The target was an archaeal non-specific serine/threonine protein kinase.

Target sequence: MVKDDEIYPRRKEKKRQMFDSSEAQKAVENVLDDNTMDALLKAADRNLINRMHGIIESGKESAILLSETDEGLAAVKIYMKRAGAFREMHQYLRGDKRFRNVKKDRKAVVDAWAKKEFKNLKKAFNIVRCPEVYGLQENILVMEFVGEEFSPYPKLKEVNIENPEAALDQALNKIKALWEEEKLVHGDLSEYNILVEEDELVWIDFSQGVHESHPEARKLLERDIKNIVNFFNSQGANRGLEKALNSVIPRR

Starting minibinder sequence: MSEEERSEDFDEFITKAFSVVLYPHADDPEIRESIKEALKRAFPGLSDEEAEELVEEIFRRVREKRR

Here is the predicted structure of the unmutated complex.
């Protein structure tokens, strides 16, 4: 005769009660949902990622982790399912001609957002120093780790630039080249999204980048220029905003 | 709690959780306790029992996905 404790699972119902009640449960599910877990495993099967070492940076839309790969260290950006921004993200995507057909579905929007940065980085790699992309798996973007050993290079905000006027000229020329040659605007360029690799400026976080045909593209381009001018002027450059704007977008 | 302070604690949890998905040491009590404590720091109102149940669910889901 089989005993009761050999037939009937214990504490089965108690585990399910916890999942209905907590803000913590929802936060965990937004980050470590089934789709993200599946994508992580698929990326590992493709040898895009192996061992995770820790968070490099986290934000409202994503987390960036350091991973080992067959190619060496890589940055793994995981776009997270976040409530509250979904409708705005979908609308922003549809403004870009590359993403007009994205369904109004959370997974589709998150995956398209990752694909947008993937495509932007591939285009930008021809023009500026930015991370090389290694692969994309749904909401997971794998790219070059811009750092040494296990430490990212410092952000531009954290560094004193020896020749800020020359650095500003270079940045403005790269903004112009990206706009003219790739029809692309970074869309969120600032001292927080530039790393300093020795004396080289590395542009990161192309997630806001859009094609020039996007309704917001011109506004974003001018904002990028303004942010960079303001930062380098604070470092000792002396550049009027109108002169900088005309150097990128000549008036006719 | 500040947003930056809360974010760092949640980031620690995320790192540990993603590591378990890729490289599971589900039977390691130190790893399980470390994840639980990270959750409790990220969500100070979470009881020990609630945190333990969340951790058990994470490991259960990881095992199911790796089949």
């Amino acid at each position: 005769m089989v005993k009761d404790d050999e037939i009937y699972p214990r504490r089965k119902e108690k585990k399910r009660q916890m999942f209905d009640s907590s803000e913590a449960q929802k936060a965990v599910e937004n980050v470590l949902d089934d789709n993200t877990m599946d994508a992580l495993l698929k990326a590992a099967d493709r040898n895009l990622i192996n061992r995770m070492h820790g968070i490099i940076e986290s934000g409202k839309e994503s987390a960036i982790l350091l991973s080992e790969t067959d190619e060496g260290l890589a940055a793994v950006k995981i776009y997270m399912k976040r409530a509250g921004a979904f409708r705005e993200m979908h609308q922003y995507l549809r403004g870009d001609k590359r993403f007009r057909n994205v369904k109004k579905d959370r997974k589709a929007v998150v995956d398209a957002w990752a694909k947008k940065e993937f495509k932007n980085l591939k285009k930008a790699f021809n023009i500026v120093r930015c991370p090389e992309v290694y692969g994309l798996q749904e909401n997971i973007l794998v790219m070059e780790f811009v750092g040494e050993e296990f430490s990212p290079y410092p952000k531009l905000k954290e560094v004193n630039i020896e020749n800020p006027e020359a650095a500003l000229d270079q940045a403005l020329n790269k903004i112009k080249a990206l706009w003219e040659e790739e029809k692309l605007v970074h869309g969120d360029l600032s001292e927080y999204n530039i790393l300093v690799e020795e004396d080289e400026l590395v542009w990161i976080d192309f997630s806001q980048g859009v094609h020039e045909s996007h309704p917001e593209a011109r506004k974003l381009l001018e904002r990028d220029i303004k942010n960079i001018v303001n930062f380098f002027n604070s470092q000792g450059a002396n550049r009027g905003l109108e002169k900088a704007l005309n150097s990128v977008i000549p008036r006719r | 709690m500040s947003e930056e302070e809360r974010s760092e604690d949640f980031d620690e949890f995320i790192t540990k959780a993603f590591s378990v998905v890729l490289y599971p040491h589900a039977d390691d009590p130190e790893i399980r306790e470390s994840i639980k404590e990270a959750l409790k720091r990220a969500f100070p109102g979470l009881s020990d029992e609630e945190a333990e149940e969340l951790v058990e669910e994470i490991f259960r889901r990881v095992r199911e996905k790796r089949r």

All structures and effects described here were computed, and none was confirmed by experiment.

The first variant, R6Q+F13W, left predicted binding essentially unchanged. Binder W13 reached target A27, V28 and V31, where F13 had met only V28, but Q6 gave up the salt bridge to target E23. The pose shifted and other contacts loosened, so gains and losses may have cancelled. The starting design remained the current lead.

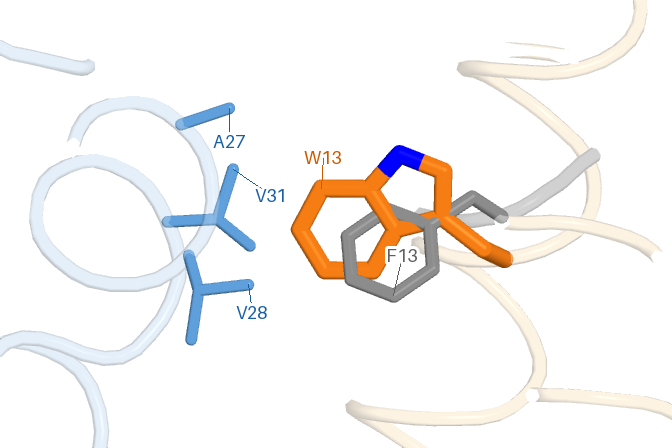
F13W beside target A27, V28 and V31, with the old side chain gray, the new one orange and target residues blue. Throughout, dashed lines are the polar contacts of just the one model drawn; the text follows the consensus of the predictions, so the two can differ.

V21Y+L22Y+L54V was predicted to bind far worse and was dropped. Binder V21 and L22 had rested on a hydrophobic patch including target M37, L40, L41, I49 and M52, while L54 had covered target A24 and Q25. The variant could not be placed reliably. Two adjacent tyrosines may have crowded the patch, though no single substitution could be blamed.

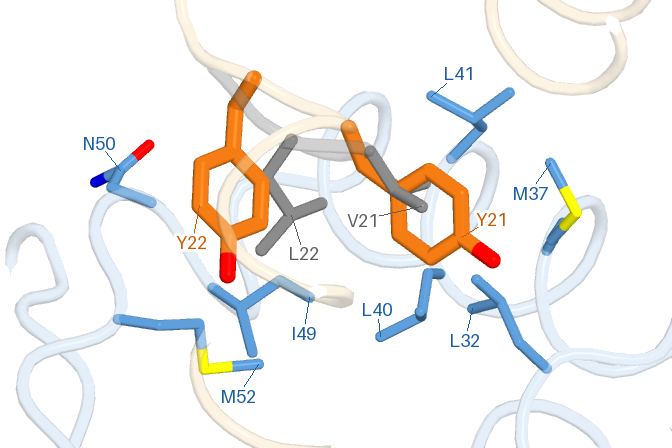
L22Y and V21Y laid onto the earlier pose, near target M37, L40, L41, I49 and M52.

F10Y had a neutral predicted effect and was not kept. The tyrosine still touched target A27 but lost V31, and a shift in pose traded several other hydrophobic contacts. The added hydroxyl found no evident partner.

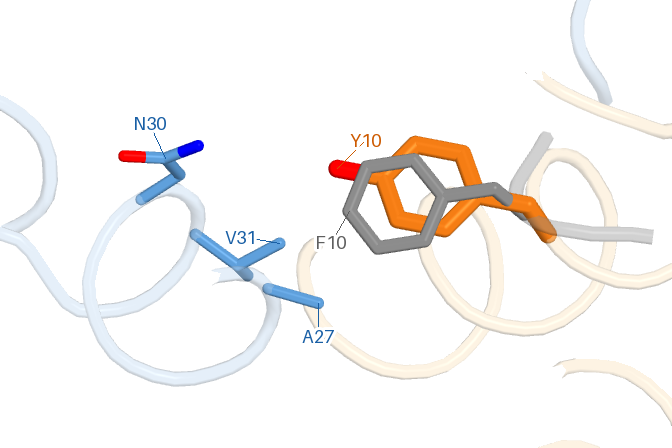
F10Y near target A27, N30 and V31.

With E53Y+E57M, predicted affinity stayed about level, and the current lead stood. Neither glutamate, both in the binder's third helix, had engaged the target firmly. Their replacements only grazed target Q25 and, for M57, E29, apparently too lightly to matter.

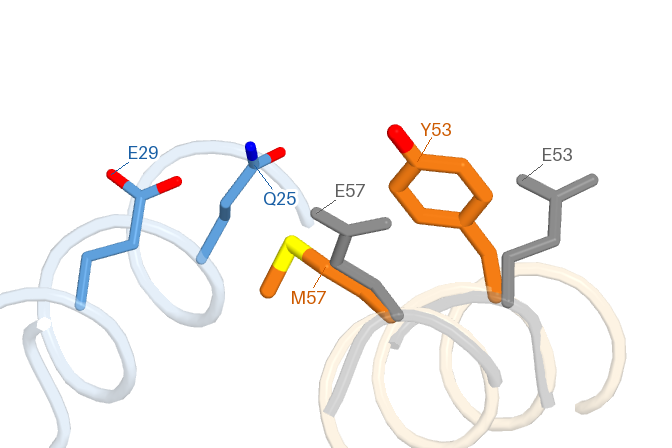
E53Y and E57M near target Q25 and E29, with the old binder laid onto the new pose.

S19N+E57L improved predicted binding and became the current lead. In the binder's first helix, S19 had only brushed target M52, a strand residue. In a shifted pose, N19 lay against it and hydrogen-bonded to its backbone, a natural partner for an amide. Position 57 had no stable contact before or after, so N19 was the likelier cause, although it was not tested alone.

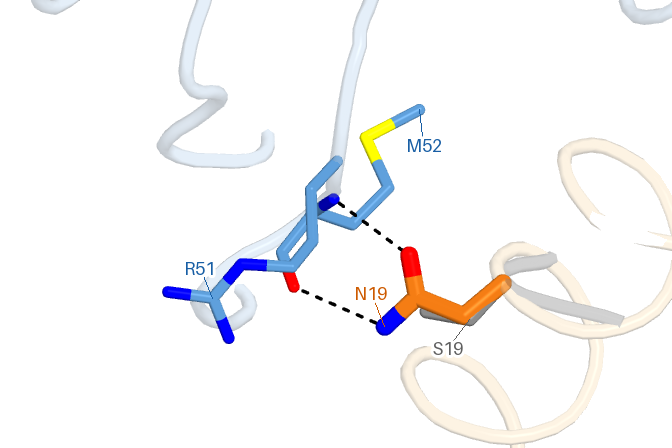
S19N beside target R51 and M52, with the old binder laid onto the new pose.

E49Y gave a better predicted binder and was carried forward. Neither side chain at this third-helix position held a lasting contact with the target, so the contacts did not explain the gain.

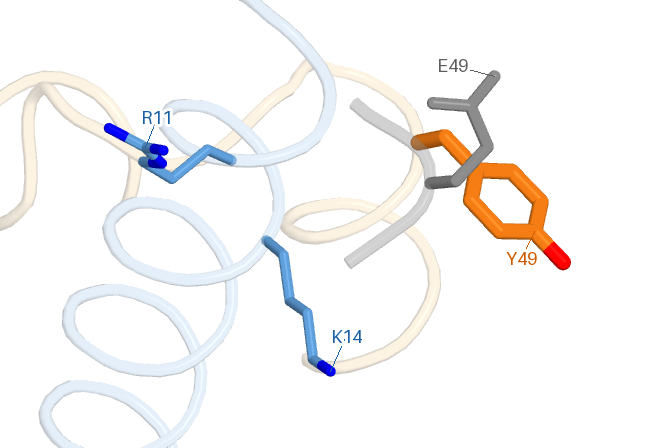
E49Y with target R11 and K14.

Predicted affinity fell sharply with F43Y+I58S, which was discarded. In the binder's loop, Y43 kept target A24 but lost E23. Binder I58 had pressed against target V28 and L32, which the small, polar serine scarcely reached. Uncovering this hydrophobic face of the target helix was a plausible cause.

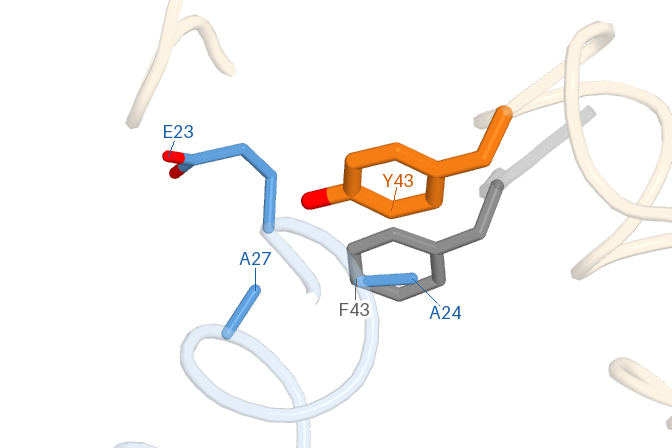
F43Y near target E23, A24 and A27.

S7Q+F18M+F43Y was predicted to bind about as well as the current lead and was not adopted. Binder M18 retained target L40, M52, L65 and I78 but no longer met V31 and L32, suggesting that a flexible hydrophobic chain could fill much of the phenylalanine's site. Binder Q7 only skimmed target S58, and Y43 kept the existing contacts with target E23 and A24.

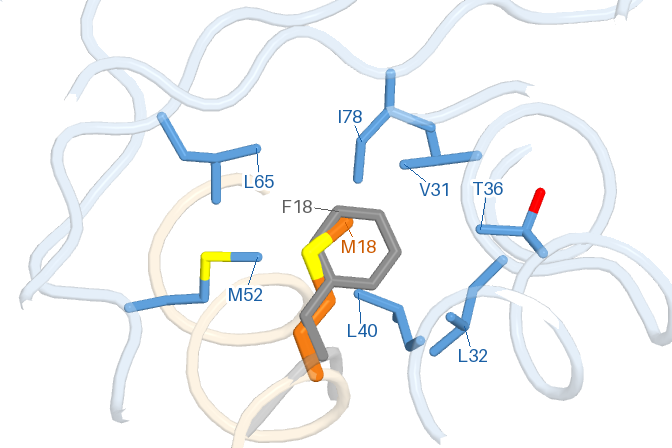
F18M among target V31, L32, L40, M52, L65 and I78.

R61K made no appreciable difference to predicted binding, so arginine stayed. Binder R61 had hydrogen-bonded to the backbone of target L32 and formed a salt bridge with D34. The lysine paired with target E29 instead and lay against L32 and M37. With acidic residues on either side, this site seemed to accept either positive side chain.

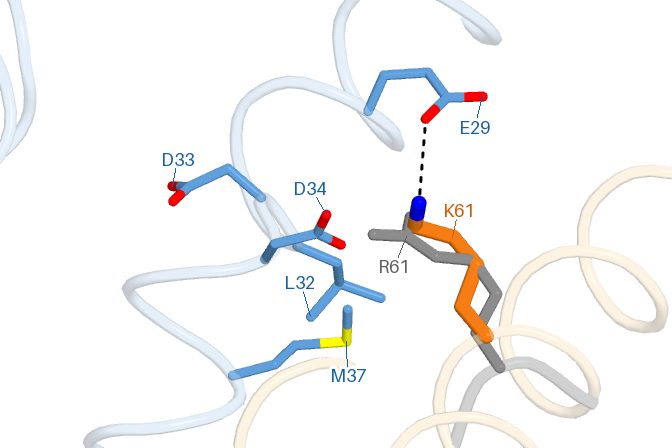
R61K near target E29, L32, D34 and M37.

For L22F+L57I+K65A the predicted effect was positive, and it became the current lead. Binder F22 exchanged target L40 and M52 for A44, N50 and R51 while keeping I49, and I57 gained a contact with target V28. Binder A65 surrendered the lysine's salt bridges to target D34 and D38. Better nonpolar packing may have outweighed that loss, but the three contributions were not separated.

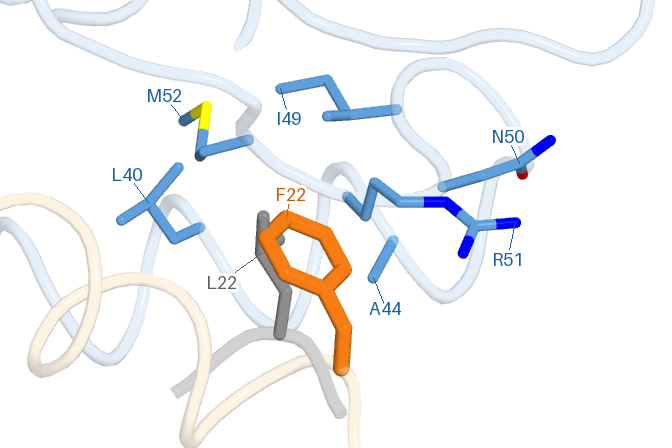
L22F near target A44, I49, N50, R51 and M52.

F43Y alone left predicted affinity much the same and was not retained. Both rings lay on target D20, E23 and A24. This tolerance pointed to I58S as the main liability in F43Y+I58S, although that pair had been tested on an earlier lead.

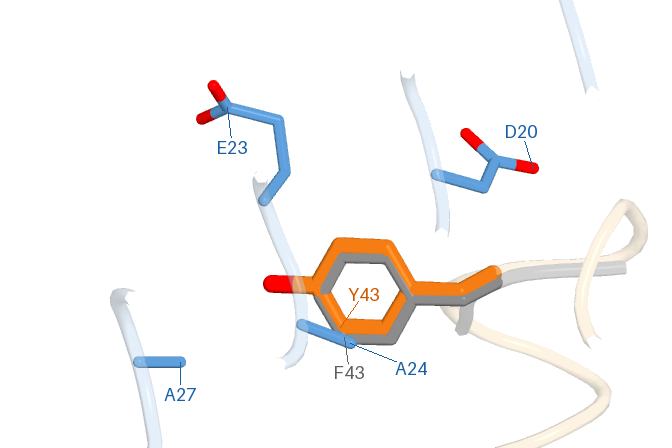
F43Y beside target D20, E23 and A24.

F18M+F22L+R61K was a poorer predicted binder and was set aside. The pose moved, and binder M18 lost target V31, T36 and M37, while L22 lost target N50 and regained M52. Binder K61 replaced backbone hydrogen bonds with a salt bridge to target D34. Since F18M and R61K had been tolerated earlier, suspicion fell on F22L, though losing both rings together might also have mattered.

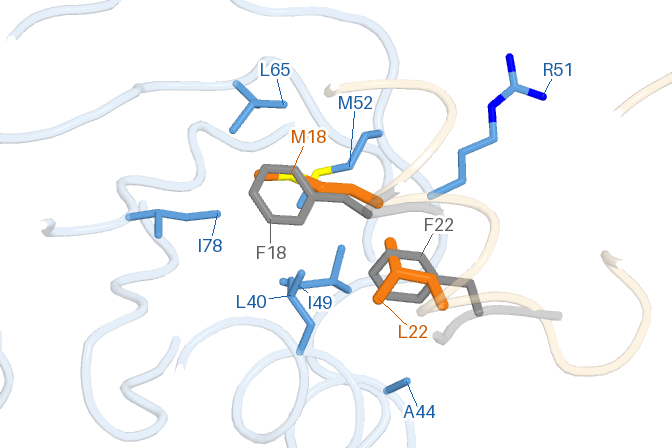
F18M and F22L among target L40, A44, I49, M52, L65 and I78.

Predicted binding was about unchanged with F10Y+I14V+R61K, so the current lead held. Binder Y10 stayed on target A27, and K61 again paired with target D34. The shorter V14 kept target I55 but let go of V31 and L32, a loss perhaps cushioned by neighboring hydrophobic residues.

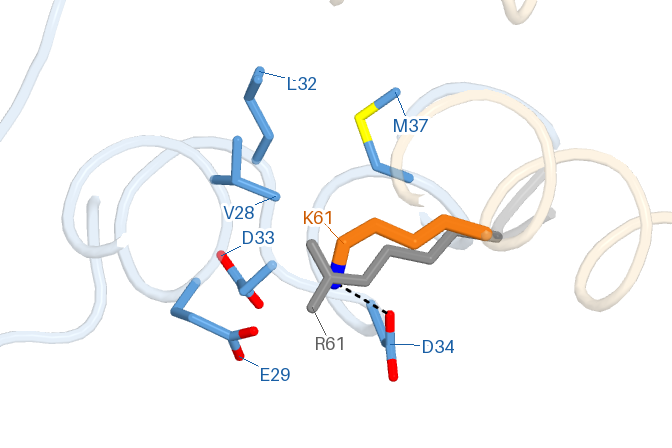
R61K near target V28, L32, D34 and M37.

F18H+F22A+L46F greatly reduced predicted binding and was rejected. No dependable pose emerged. Binder F18 had sat among target V31, L32, M37, L40, L65 and I78, a setting probably ill suited to polar histidine, and alanine removed the ring at position 22. The larger F46 might also have fitted badly where leucine had met target S21 and A24.

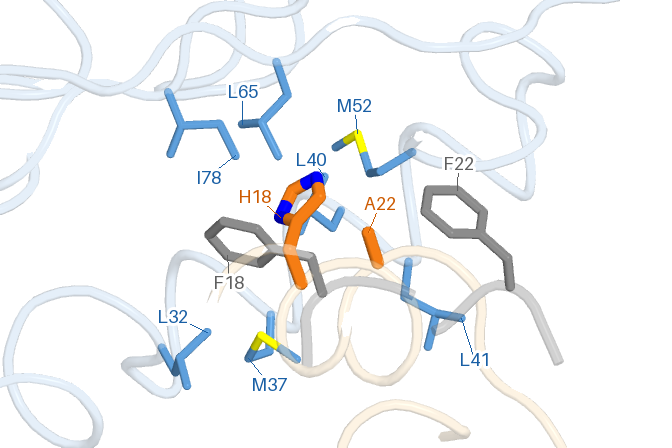
F18H and F22A laid onto the earlier pose, near target L32, L40, M52, L65 and I78.

F22Q+G45Y was predicted to bind worse and was not kept. Binder Q22 hydrogen-bonded to the backbone of target N50 but abandoned A44, I49 and R51. In the binder's loop, Y45 hydrogen-bonded to target R16 and touched Q17 and D20, but the glycine's backbone hydrogen bond to D20 disappeared. The new polar contacts apparently did not repay these losses.

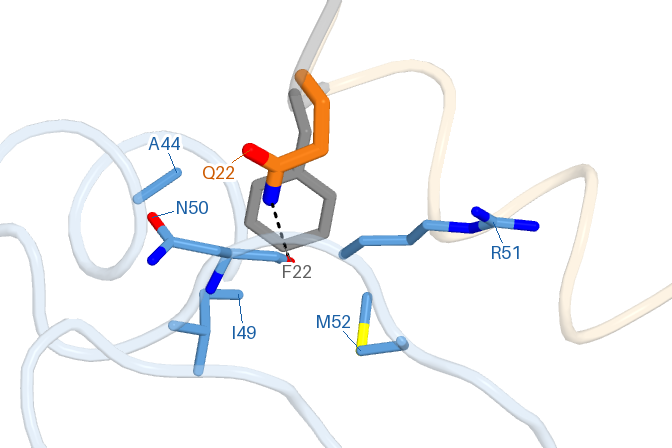
F22Q near target A44, I49, N50 and R51.

The best design overall carried S19N+L22F+E49Y+E57I+K65A and was predicted to bind far better than the starting design, with a confidently modelled interface.

Final sequence: MSEEERSEDFDEFITKAFNVVFYPHADDPEIRESIKEALKRAFPGLSDYEAEELVEIIFRRVREARR

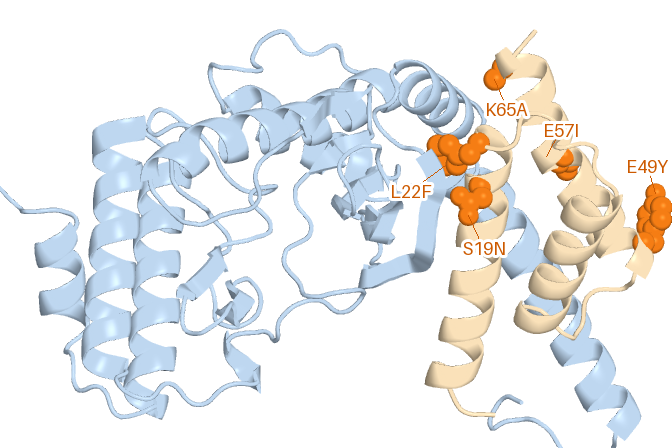
The final complex, with the target pale blue, the binder pale orange and side chains that differ from the start as orange spheres.

For this target, the predictions favored broad hydrophobic coverage with a few well-placed hydrogen bonds. Binder position 18 suited a large nonpolar side chain reaching target L32, L40, L65 and I78, with phenylalanine retained and methionine tolerated in one setting. Beside it, the best design had valine at 21 on target L40 and L41, phenylalanine at 22 on target A44 and I49, and asparagine at 19 bonded to the backbone of target M52. Binder L54, I57 and I58 covered the target helix from A24 to L32. Tyrosine was also favored at binder position 49, for no visible reason.

The models accepted either phenylalanine or tyrosine at binder positions 10 and 43, and either arginine or lysine at 61, while the salt bridges from 65 appeared dispensable. They disfavored variants with polar or very small side chains at binder positions 18, 22 or 58, or with paired tyrosines at 21 and 22, although each of those warnings came from substitutions made in combination.